Engineer: The target is a bacterial acyltransferase: MTRDMFGSEPWLVTFGDNVYVAAGVQFITHDGATIVLRKRVPDLEWTAPITIGNDVFLGLRALILPGVRIGDGSIVGAGAVVTRDVPDNSVVGGSPARRISSTDEYLEKMKAKSLGLGHLSGAEKDARLRELFDDNRSDDGRQEG

The starting minibinder is: SPHVTRAARELGEELLAQLNRWAESEARVASGGTGEITAADLYEPELRFDEAGDPLVVVRRRQ

Computed backbone of the complex, before any changes:
Amino acid sequence: MTRDMFGSEPWLVTFGDNVYVAAGVQFITHDGATIVLRKRVPDLEWTAPITIGNDVFLGLRALILPGVRIGDGSIVGAGAVVTRDVPDNSVVGGSPARRISSTDEYLEKMKAKSLGLGHLSGAEKDARLRELFDDNRSDDGRQEG
Amino acid sequence: SPHVTRAARELGEELLAQLNRWAESEARVASGGTGEITAADLYEPELRFDEAGDPLVVVRRRQ
């Protein structure tokens, strides 16, 4: 049984349009640590909504904490622990998550590195990847017959 | 050779199921519990697999 990405209040999480969610992402709308202090403050609790904007990517196993807003066009890296709002057009990563670049800057970097294969899938893409990397080569000194 | 393993597909189906349940919860709130608005009226979560064969769900709003 995999863990549910939503806690007891799934209605506290809202998504915009075109949101990509990878496996293992969790939305944490409730601060469970407050229970440790309830002998001192019996009704202590923090629960807050999470808002995900439009055109957002949430990477593998990202954790989104209570009250966080993730702005439009933003990318959350794998394994990130998002403790604060993410502005629009931002790439964040790490634990706690920090801004790495704008999404526009990320796009320009990736355009320079692109293999041009994003429209392909399956065996066709595998074949092209084998052409590009050494694991398709049989021997540097041998002639293919 | 296939990009998507059996384990990846099972994980993806679970991911999709969780987002469909979320969409159902959203529809219940939107309809005030009457069932007049369904999850399919509001959202269209779609399971996909990325270049590595790992699951990804795209949450789209219905117009």

Where do they meet?

Analyst: The binder's first helix covers a hydrophobic patch including target Met5, Phe6, Pro10 and Phe15. Its second strand pairs with the target strand from Asn18 to Val21. All structures and binding effects here come from computation, not measurement.

Engineer: Every swap is in the binder, and each variant faces the incumbent, the best design so far. What about Glu51Val with Arg60Met?

Analyst: The predicted effect is strongly negative. Loop residue 51 loses its salt bridge to target Lys125. In the second strand, Met60 trades arginine's hydrogen bond to target Asn18 for backbone pairing and nonpolar contact. The binder also shifts, which obscures the cause.

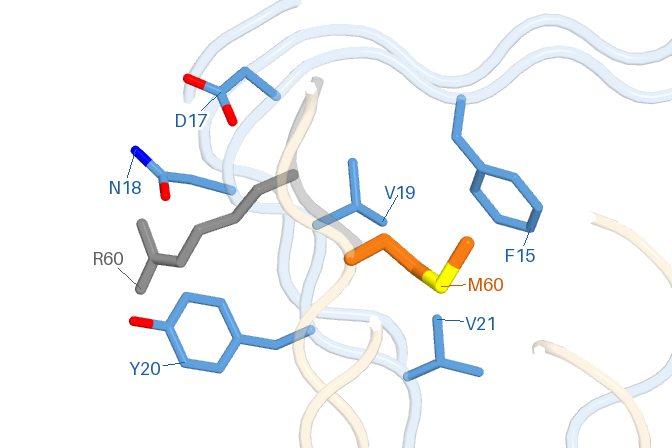
Arg60Met near target Phe15, Asn18 and Val19, with the old side chain gray, the new orange and target residues blue. In every panel, a dashed line is a polar contact in that particular model; the text follows the consensus of the predictions, so the two can differ.

Engineer: Leu19Gly and Val29His, in the helix?

Analyst: They come out behind in the prediction. His29 gains contact with target Trp11, but glycine gives up leucine's hold on target Met5, Phe6, Phe15 and Val21. It probably leaves a cavity and loosens the helix.

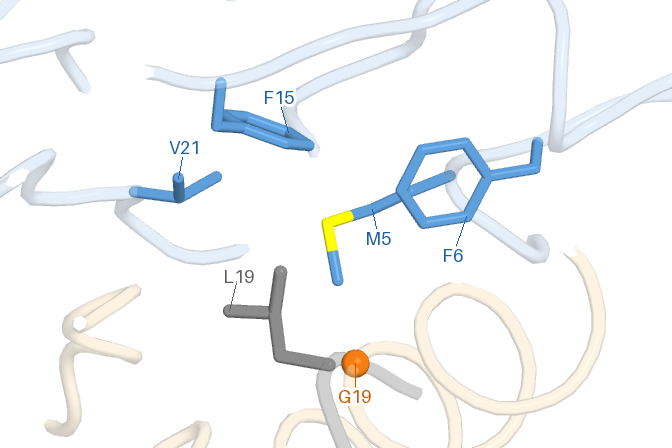
Leu19Gly beside target Met5, Phe6, Phe15 and Val21.

Engineer: Trp22Arg with Ser25Val, on the same helix?

Analyst: That variant is inferior by the score. Arg22 keeps tryptophan's contacts, including hydrogen bonds to the backbone of target Pro10 and Val13, and Val25 settles against target Pro10 and Trp11. Placing a charge beside target Phe6 and Phe15 may be the cost.

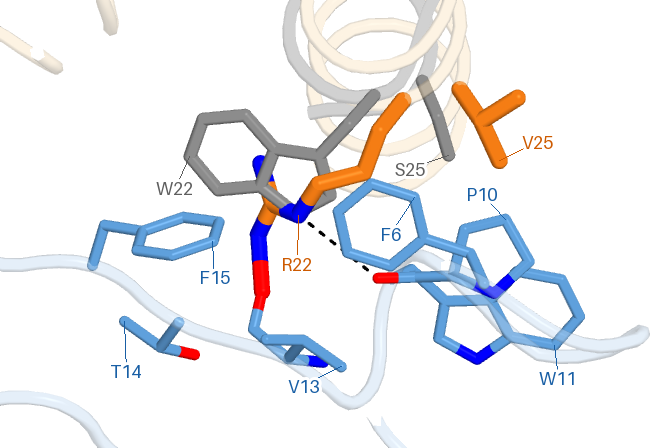
Trp22Arg and Ser25Val near target Phe6, Pro10, Trp11 and Phe15.

Engineer: His3Asp and Leu56Trp?

Analyst: They are predicted to diminish binding sharply. Position 3 has no lasting target contact either way. In the second strand, Leu56 touches target Ala22 and Phe57, whereas tryptophan keeps only Ala22, perhaps because its ring fits poorly.

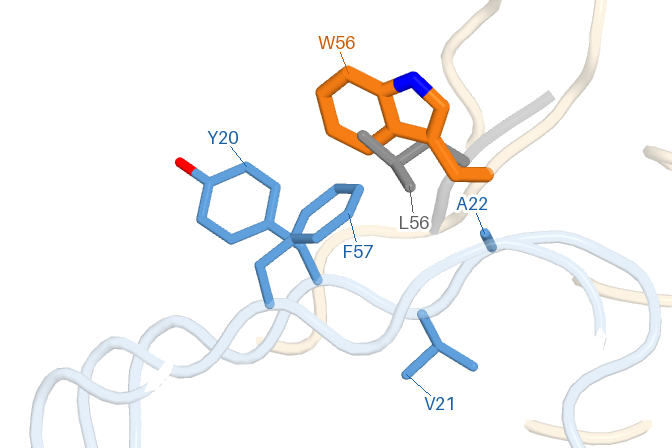
Leu56Trp with target Ala22 and Phe57.

Engineer: And Gln18Ile with Leu56Ser?

Analyst: The pair falls far behind in the prediction. Ile18, in the helix, touches target Met5 and Phe6 but cannot make glutamine's hydrogen bond to the Met5 backbone. Ser56 also misses target Phe57, suggesting that leucine's intermediate size suits this spot.

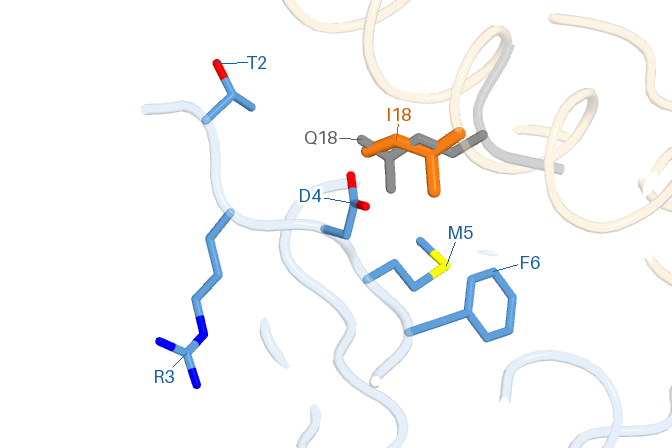
Gln18Ile beside target Met5 and Phe6.

Engineer: Leu15Tyr and Trp22Phe, both helical?

Analyst: The score is essentially unchanged, so the incumbent stays. Tyr15 keeps target Met5, reaches Ala23 and hydrogen-bonds to the Gly24 backbone. Phe22 retains the nonpolar contacts but loses tryptophan's hydrogen bonds. Gains and losses may cancel.

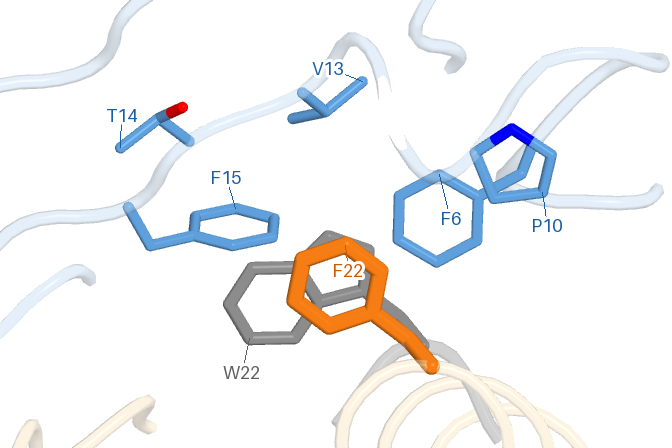
Trp22Phe among target Phe6, Pro10, Val13 and Phe15.

Engineer: Ser1His with Val57Phe?

Analyst: The predicted effect is negative. The binder's first residue only grazes the target either way. Its new Phe57 preserves strand pairing with target Val21 and adds contact with that residue and Met5. However, binder Leu19 loses Val21 and Leu11 loses target Ala23, so the ring may crowd the helix.

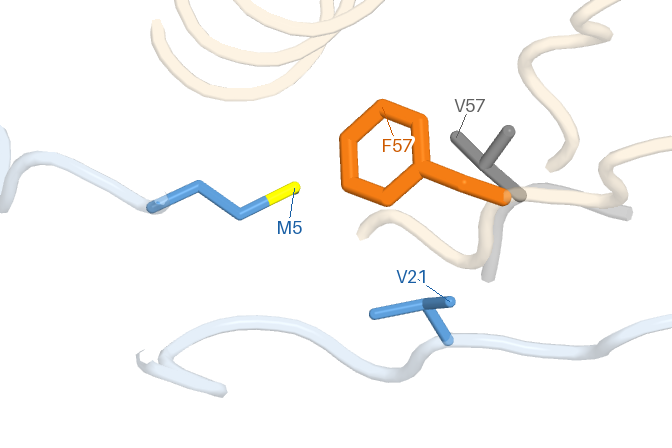
Val57Phe next to target Met5 and Val21.

Engineer: Gln18Ser and Val57Ile?

Analyst: These come out behind in the prediction. Ser18 touches target Thr2 but seems too short to bond with the Met5 backbone. Ile57 keeps the strand pairing, while binder Leu19 again loses target Val21.

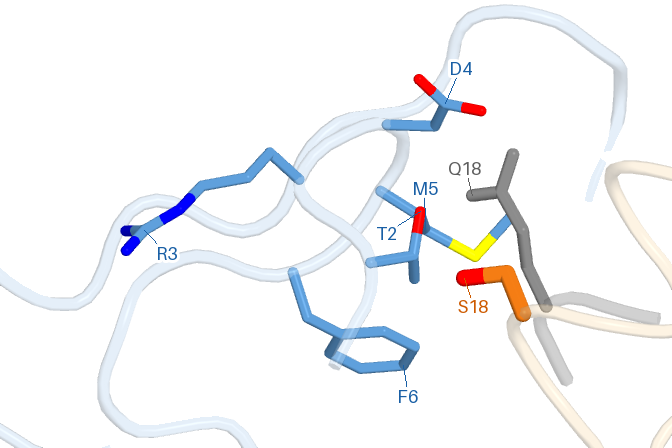
Gln18Ser near target Thr2 and Met5.

Engineer: Leu19Phe with Glu51Asp?

Analyst: The prediction is about level, and neither is kept. Phe19 contacts the same hydrophobic target residues as leucine. The shorter Asp51 preserves the salt bridge to target Lys125, though it no longer rests against it. Both swaps conserve the basic chemistry.

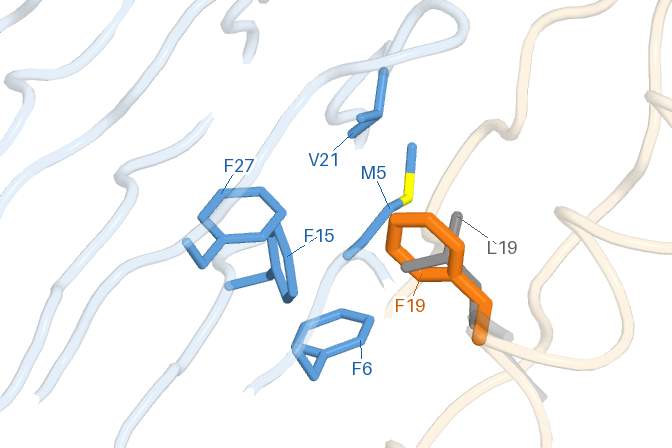
Leu19Phe amid target Met5, Phe6, Phe15 and Val21.

Engineer: Leu15Met and Ser25Thr?

Analyst: This variant is superior by the score and becomes the incumbent. Flexible Met15 extends leucine's contact with target Met5 to Ala22 and Ala23. Thr25 leans on target Trp11, which serine only brushed. Either could help by covering more nonpolar surface.

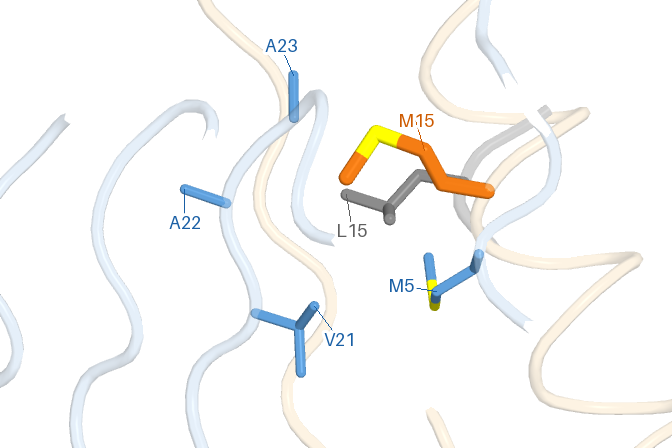
Leu15Met beside target Met5, Ala22 and Ala23.

Engineer: Leu19Phe, this time with Pro45Leu?

Analyst: Together they are predicted to boost binding, and both carry forward. Phe19 keeps leucine's partners, and position 45, in the first strand, stays off the target, so the contacts explain little. Phenylalanine may fill the patch better, or replacing proline may steady the strand. The earlier tie with Phe19 cautions against crediting it alone.

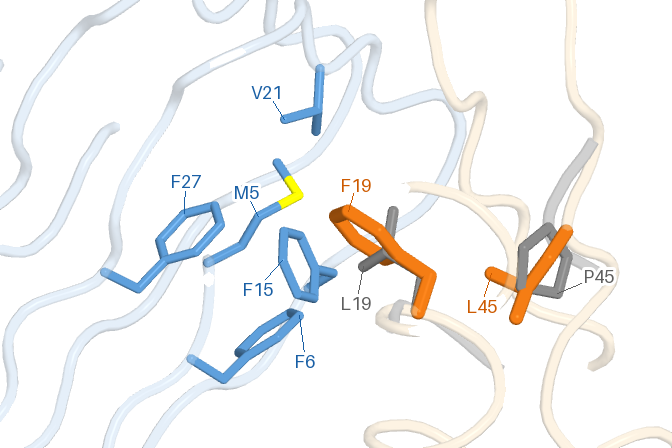
Leu19Phe and Pro45Leu, with target Met5, Phe6, Phe15 and Val21 drawn.

Engineer: Leu11Tyr and Gln18Val, in the helix?

Analyst: They are inferior by the score. Tyr11 leaves target Thr2 for Ala23 and a hydrogen bond to the Gly24 backbone. The incumbent's Gln18 bonds to the backbone of target Arg3 and Met5, whereas valine only touches Phe6. Losing that polar anchor plausibly outweighs the gain.

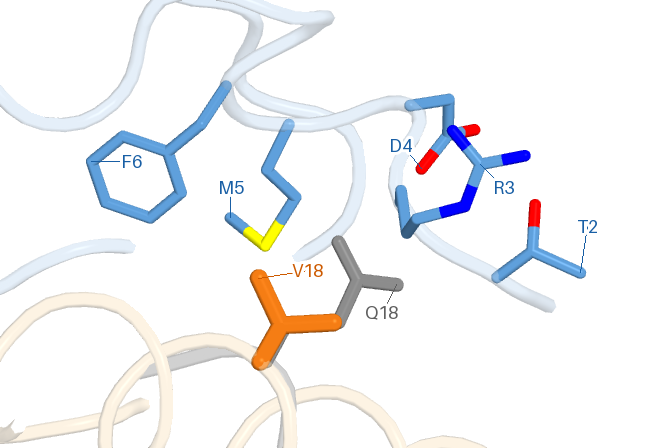
Gln18Val near target Arg3, Met5 and Phe6.

Engineer: Met15Tyr with Val57Phe?

Analyst: The predicted effect is negative. Tyr15 adds target Thr2 and Gly24 to methionine's contacts, and binder Phe57 lies against target Val21, though Glu51 loses close contact with target Lys125. Every variant enlarging position 57 has trailed, hinting at limited room, but never with that swap alone.

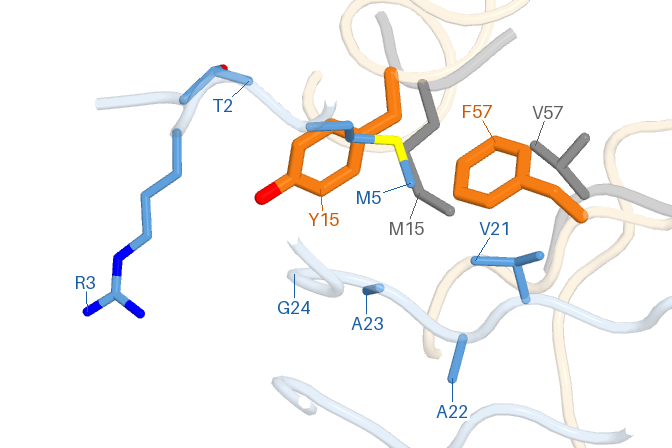
Met15Tyr and Val57Phe around target Thr2, Met5, Val21 and Ala23.

Engineer: Glu14Asp and Glu26Val?

Analyst: They come out ahead in the prediction, giving a new incumbent. Both helical glutamates only skimmed the target. Asp14 hydrogen-bonds to target Thr2, and Val26 offers a nonpolar surface to target Trp11. Binder Tyr43 also gains contact with target Phe15 and a hydrogen bond to its backbone.

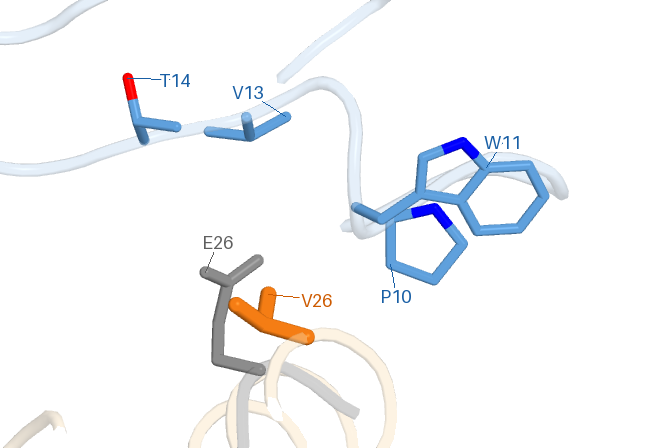
Glu26Val beside target Pro10 and Trp11.

Engineer: Leu11His with Gln18His?

Analyst: That is predicted to diminish binding. His11 largely loses leucine's contact with target Ala23. His18 keeps the backbone hydrogen bond to target Arg3 but not to Met5, a bond missing in every replacement of Gln18. Binder Arg48 also loses its hydrogen bond to target Tyr20.

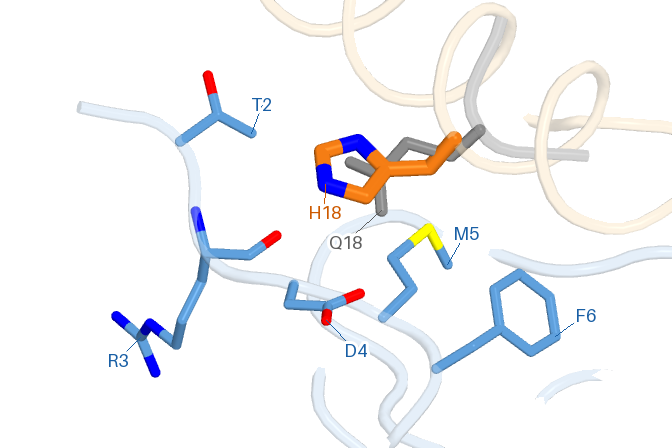
Gln18His near target Arg3, Asp4 and Met5.

Engineer: Pro2Arg with Asp14Glu?

Analyst: The predicted effect is neutral, so the incumbent stands. Arg2, in the opening loop, newly reaches target Ser121 and Gly122. Glu14 touches target Thr2 without aspartate's hydrogen bond. Either that bond matters little or the new contacts compensate.

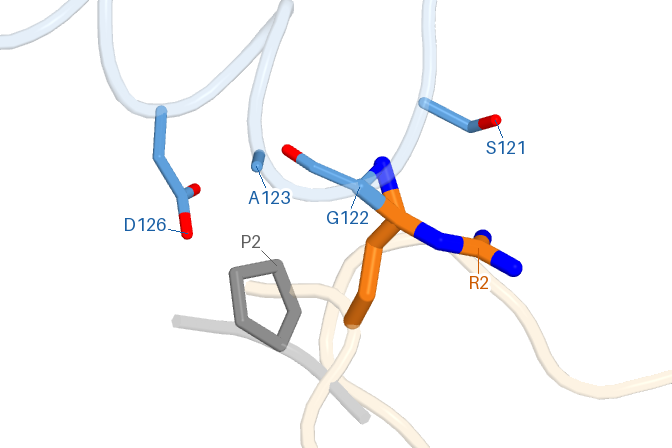
Pro2Arg near target Ser121 and Gly122.

Engineer: Which design is best overall?

Analyst: The one carrying Glu14Asp, Leu15Met, Leu19Phe, Ser25Thr, Glu26Val and Pro45Leu. It is far superior to the start by the score, with a confidently predicted interface: SPHVTRAARELGEDMLAQFNRWAETVARVASGGTGEITAADLYELELRFDEAGDPLVVVRRRQ

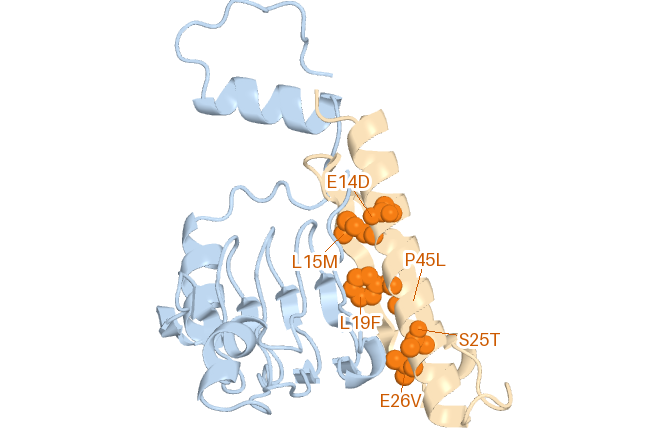
The final complex, with the target pale blue, the binder pale orange and side chains differing from the start as orange spheres.

Engineer: What does this target want from a binder?

Analyst: The predictions favor a hydrophobic helix face beside a paired strand, although the paired swaps leave individual contributions uncertain. On the helix, they favor leucine or phenylalanine at 19 and an aromatic at 22 over the target's Phe6 and Phe15. Met15 covers target Met5 and Ala23, and the compact Thr25, Val26 and Val29 meet target Trp11. Polar anchors border this core: Gln18 to the target backbone, and an acid at 51 to target Lys125. In the strand, they favor keeping Leu56, with Val57 and Val59 pairing along target Asn18 to Val21.

They disfavor variants with glycine at 19, arginine at 22, replacements for Gln18, tryptophan or serine at 56, or more bulk at 57, and also the one removing the charges at both 51 and 60. Extra contacts alone do not reliably improve predicted binding.